# Fitting a minibinder to an ABC transporter domain

The binder covers a surface of an ABC transporter domain-containing protein where helices meet proline-bearing loops, and hydrophobic side chains lie among charged ones. It is a helical minibinder of 93 residues. None of these designs has been made or assayed, so all structures and binding effects are computed.

Target: MLKIVDLHVEVEGREILKGINLNVNDGEFHVIMGPNGSGKSTLALTIAGHPKYKVTRGRIIFNGKDITELTPDERARMGILLAFQVPPEIQGVKILDFLVQVLTEVKGVDIGDAYTIVSEKAEELWFRKEDLNRFINVGFSGGERKRLELLQALLIEPKLLLLDEPDSGVDVDSLSVISRKIEELHERGVSIILITHYGRIFGHIDKEKLKVHIMNEGRIVRSGGSELIELIEERGFKAIFGGEDNE

Starting binder: DSKLLKELEKVAEDYKDYKSLALLAKIIKKFFENFDKFSDEEIGISYDVFFMYLGFVIQRAEKDGKKELSEELKNVARILPEEFKEEAEKRKQ

Each variant is built on, and compared with, the working design, meaning the best so far. Mutations always refer to the binder.

## Helix 3 beside target H50 and R77

Binder G44 only grazes target H50. What does G44A do?

Prediction: The mutation is tolerated but brings no clear gain, and it is not kept. A44 packs against H50 and hydrogen-bonds to it through the backbone, apparently too small an addition to matter.

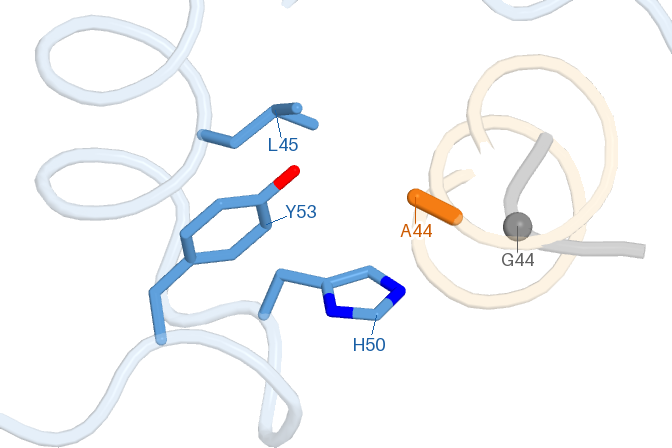
G44A near target L45, H50 and Y53, with the old side chain gray, the new one orange and target residues blue. Here and below, any dashes link polar atoms that lie close in one sampled model; the description keeps to bonds found in a majority of the models.

Binder I45 rests on target F84, and binder D48 on target H50. What happens when G44A is combined with I45N and D48F?

Prediction: The variant is predicted to bind better and becomes the working design. N45 makes little contact, but F48 reaches target A48, H50, P72, L82 and Q85. An aromatic ring plausibly suits this largely nonpolar patch better than a carboxylate, although its contribution is not isolated.

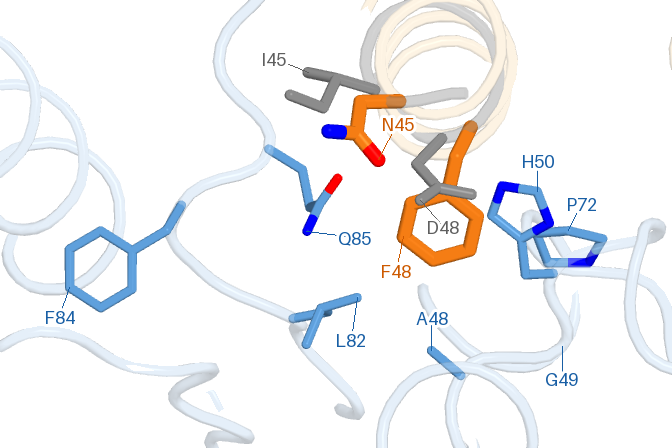
D48F and I45N with target A48, H50, P72, L82, F84 and Q85.

Binder E42 brushes target P88, binder Q59 packs on target R77, and binder K63 skims target K107. How do E42D, Q59D and K63L fare together?

Prediction: They are predicted to be neutral and are dropped. Binder D59 and E62 both gain salt bridges to R77, D42 stays peripheral, and L63 has no lasting contact. Exposed charge pairs may earn little because water already solvates them well.

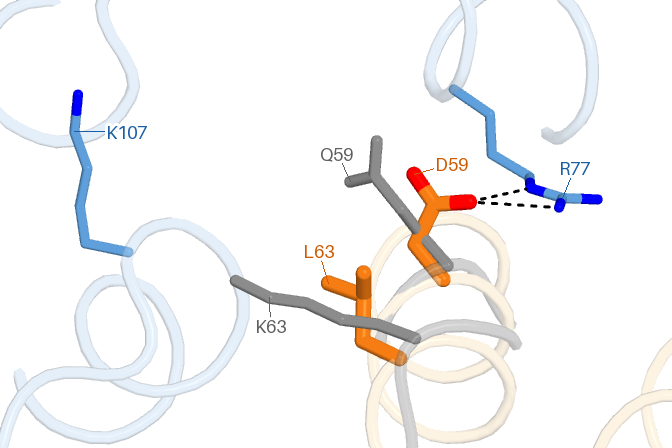
Q59D and K63L with target R77 and K107.

Binder N45 lies at the fringe of target H50 and Q85. What is the effect of N45P?

Prediction: Proline is predicted to be harmless, with no advantage, so N45 stays. P45 packs on Q85. The site probably accepts proline because it lies early in helix 3, and the asparagine side chain seems dispensable.

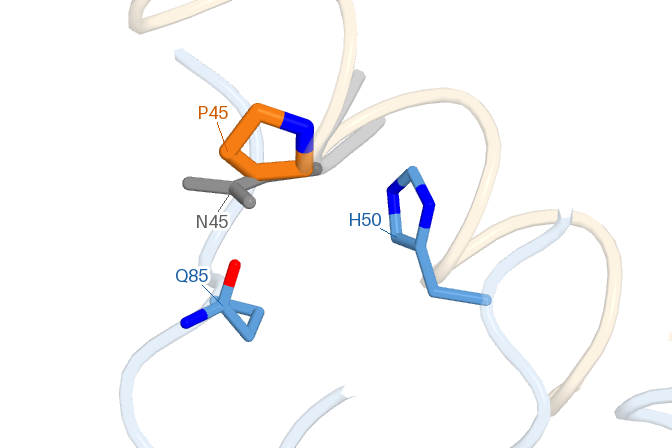
N45P with target H50 and Q85.

## Around target P51, P72 and D73

Binder P81, in helix 4, makes only glancing contact with target P51. What does P81L change?

Prediction: The mutation is predicted to be advantageous and is carried forward. L81 packs on P51. Leucine offers more hydrophobic reach, and removing a proline may also steady the helix.

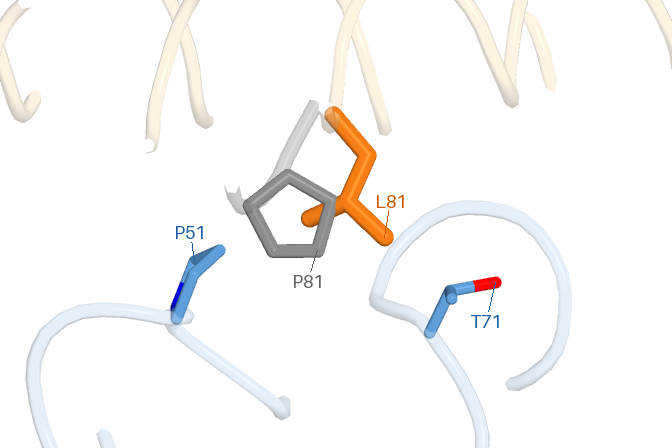
P81L with target P51 and T71.

Binder K26 hydrogen-bonds to the backbone of target G92 and lies against V93. Binder F48 covers target A48, H50, P72 and L82, while binder F51 meets target P72 and D73. What follows from K26I, F48Q and F51K?

Prediction: The combination is predicted to be severely damaging and is discarded. The binder can no longer be placed reliably on the target, so no new contacts can be described. Losing the broad packing of F48 is a plausible cause, but any of the mutations could contribute.

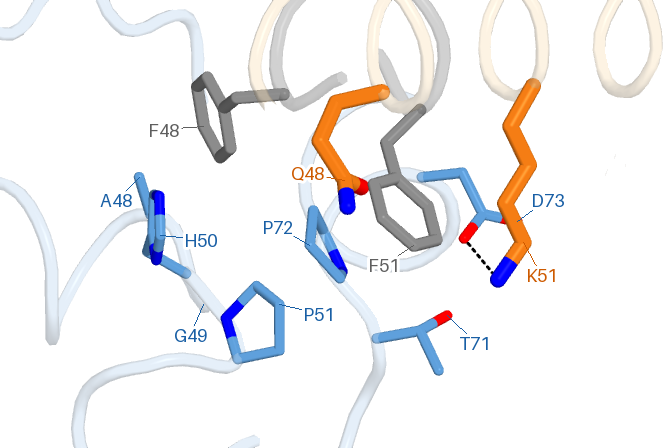
F48Q and F51K with target A48, H50, P51, P72 and D73.

With binder F51 still against target P72 and D73, what does F51N do by itself?

Prediction: It is predicted to be helpful and joins the working design. N51 keeps both neighbors and hydrogen-bonds to the side chain and backbone of D73, while binder L81 gains contact with target T71. A small amide likely complements the aspartate better than a nonpolar ring does.

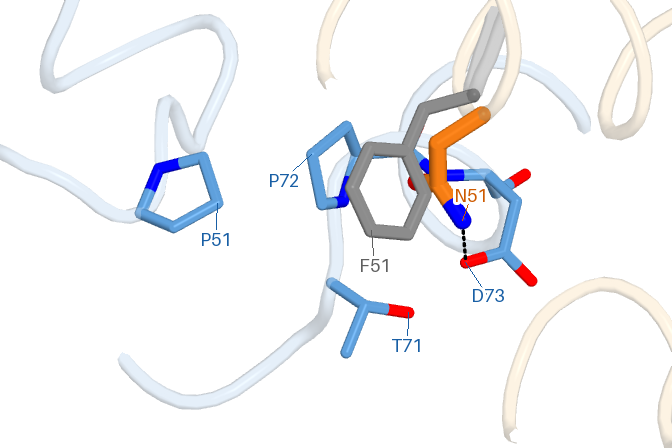
F51N with target P51, T71, P72 and D73.

Binder F84 lies on target P51. How does F84Y compare?

Prediction: This variant is predicted to bind better, and Y84 is kept. The ring still sits on P51, which binder L81 now touches again, while binder M52 loses target L82. No hydrogen bond to the target appears, so the contacts leave the gain largely unexplained.

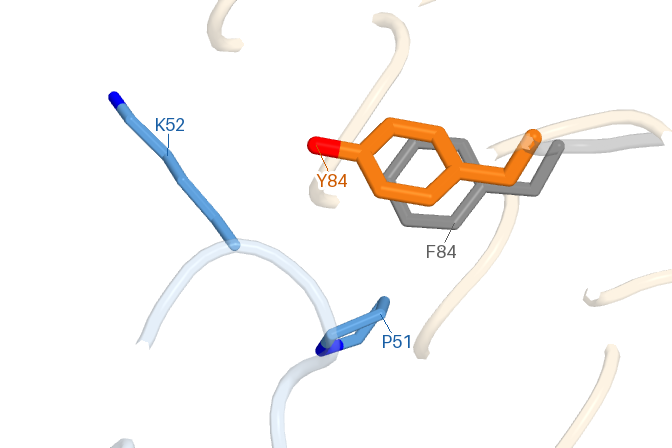
F84Y with target P51 and K52.

## Target R77 and the loop through P88

Binder E62 forms a salt bridge with target R77. What comes of E62M?

Prediction: The swap is predicted to be tolerated, without benefit, and E62 remains. M62 hardly reaches R77, and binder L81 slips off target P51. The salt bridge seems to contribute little.

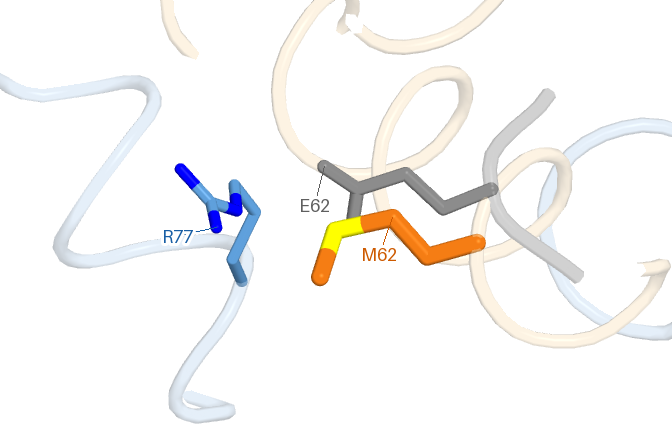
E62M with target R77.

Binder I27, in helix 2, nestles among target I90, V93 and F98. What does I27L do there?

Prediction: No real change in binding is expected, and I27 stays. L27 holds the same neighbors and adds target P87, though binder L81 loses target P51. This hydrophobic patch appears to accept either shape.

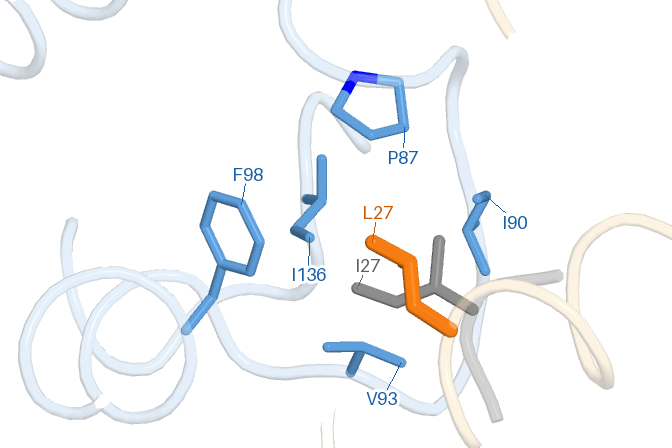
I27L with target P87, I90, V93 and F98.

Binder K30 lies along target I90, and binder V49 against target Q85 and P87. How do K30I and V49I perform?

Prediction: The pair is predicted to be harmless but no better, and is set aside. I30 still meets I90, while I49 keeps P87 and loses Q85. The nonpolar stem of lysine may already supply the packing that isoleucine offers.

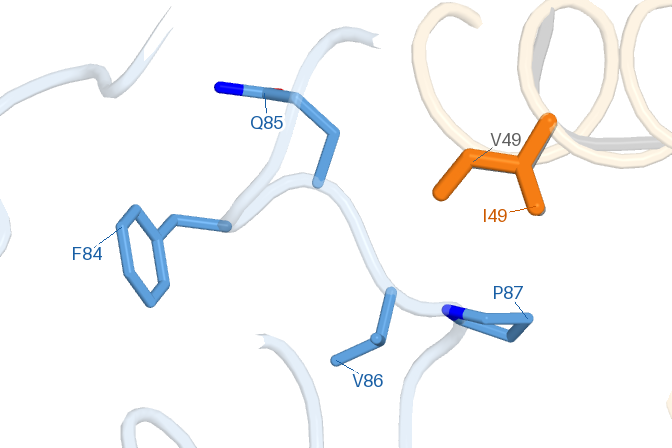
V49I with target F84, Q85, V86 and P87.

## The helical face around target E105 and its borders

Binder S20 packs on and hydrogen-bonds to target E105. Binder F56 spans target A76, L81, V106 and I156. What results from S20G with F56I?

Prediction: Both are tolerated together, with predicted binding about level, and neither is kept. The G20 backbone hydrogen-bonds to target Q101 and E105, while I56 retains only I156. The large ring seems unnecessary, although opposing effects could be cancelling.

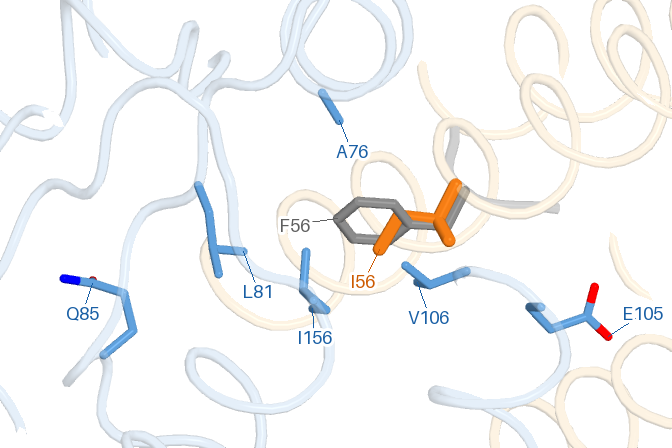
F56I with target A76, L81, V106 and I156.

Binder F38, in a loop, rests on target P88. What is the effect of F38Y?

Prediction: The mutation is predicted to be neutral, so F38 remains. Y38 packs on the same proline, and its hydroxyl finds no evident partner on the target.

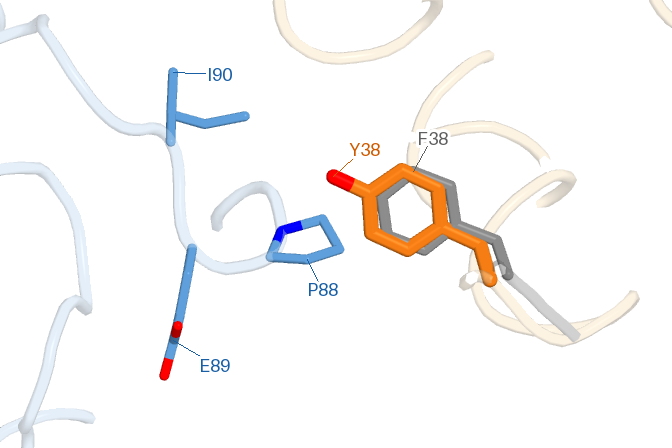
F38Y with target P88, E89 and I90.

Binder Y18 only brushes target E105, and binder F56 still contacts target A76, L81, V106 and I156. What do Y18R and F56L do together?

Prediction: The pair is predicted to be advantageous, and both enter the working design. R18 forms a salt bridge with E105, L56 keeps V106 and I156, and binder R60 gains hydrogen bonds to the backbone of E105 and V106. Charge pairing may help, or the smaller leucine may let the helix settle, but the effects cannot be separated.

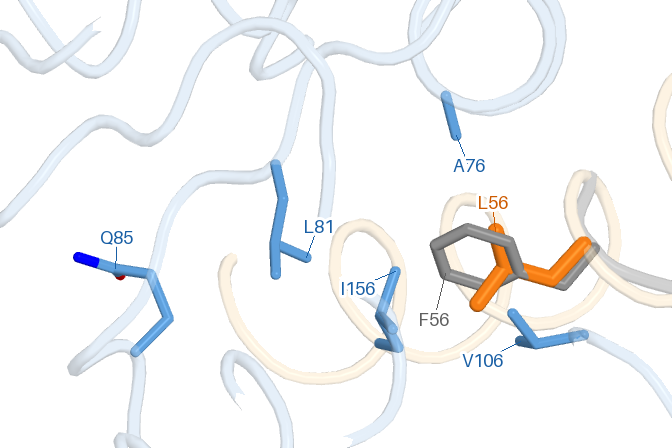
F56L with target A76, L81, V106 and I156.

Binder G55 scarcely contacts target D73 and R77, while binder V57 packs on target E105. What happens with G55A and V57I?

Prediction: The variant is predicted to bind worse and is not kept. A55 meets target A76 and R77, and I57 stays on E105. However, hydrogen bonds from binder N45 to target H50 and binder N51 to target D73 are lost, as is the contact of binder F48 with target P51. Added bulk at either position may nudge helix 3 out of place.

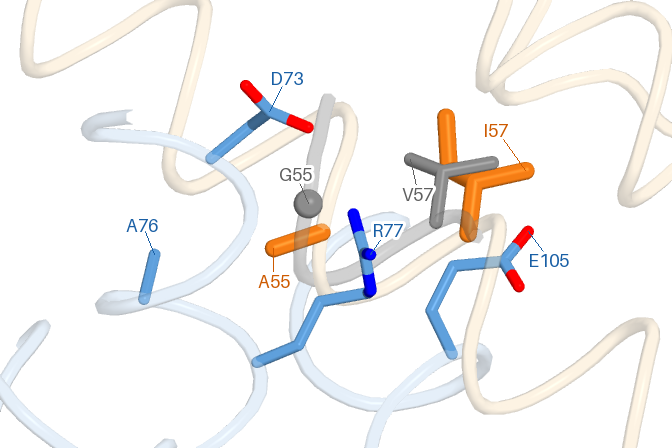
G55A and V57I with target D73, A76, R77 and E105.

Binder V49 now just grazes target Q85, while binder Y53 packs on target F98 and hydrogen-bonds to Q152. How do V49A and Y53F fare?

Prediction: They are predicted to be tolerated, with no net gain, and are left out. A49 touches target F84, and F53 packs on target V102 instead. The new packing may offset the lost hydrogen bond.

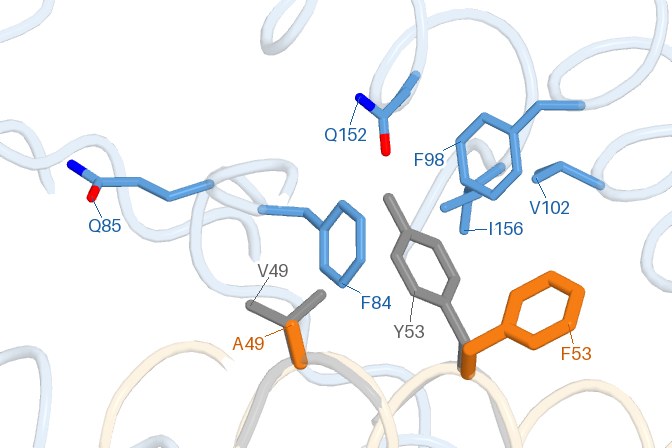
Y53F and V49A with target F84, Q85, F98, V102 and Q152.

## The complete interface

The best design carries Y18R, G44A, I45N, D48F, F51N, F56L, P81L and F84Y. It is predicted to bind far better than the starting binder, with a confidently modelled interface.

Final binder: DSKLLKELEKVAEDYKDRKSLALLAKIIKKFFENFDKFSDEEIANSYFVFNMYLGLVIQRAEKDGKKELSEELKNVARILLEEYKEEAEKRKQ

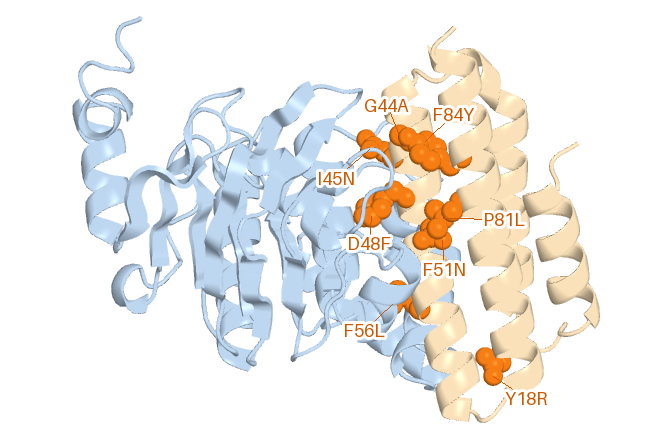
The final complex, with the target pale blue, the binder pale orange and the mutated side chains as orange spheres.

## What this target wants

The predictions favor an aromatic ring at binder position 48, against target H50, P72 and L82, and a small amide at position 51 to hydrogen-bond with target D73. In helix 4, they favor leucine at 81 and tyrosine at 84, along target P51, T71 and P72.

Across the interface, binder L23 and either isoleucine or leucine at 27 cover target V93 and F98. Binder L56 fits against target V106 and I156, while binder R18, S20 and R60 surround target E105. The support for R18 and L56 applies to them as a pair.

The models show little reward for adjusting charges near target R77 or making conservative swaps along the P88 loop. They argue against enlarging binder positions 55 and 57 together, and most strongly against replacing K26 while putting glutamine at 48 and lysine at 51.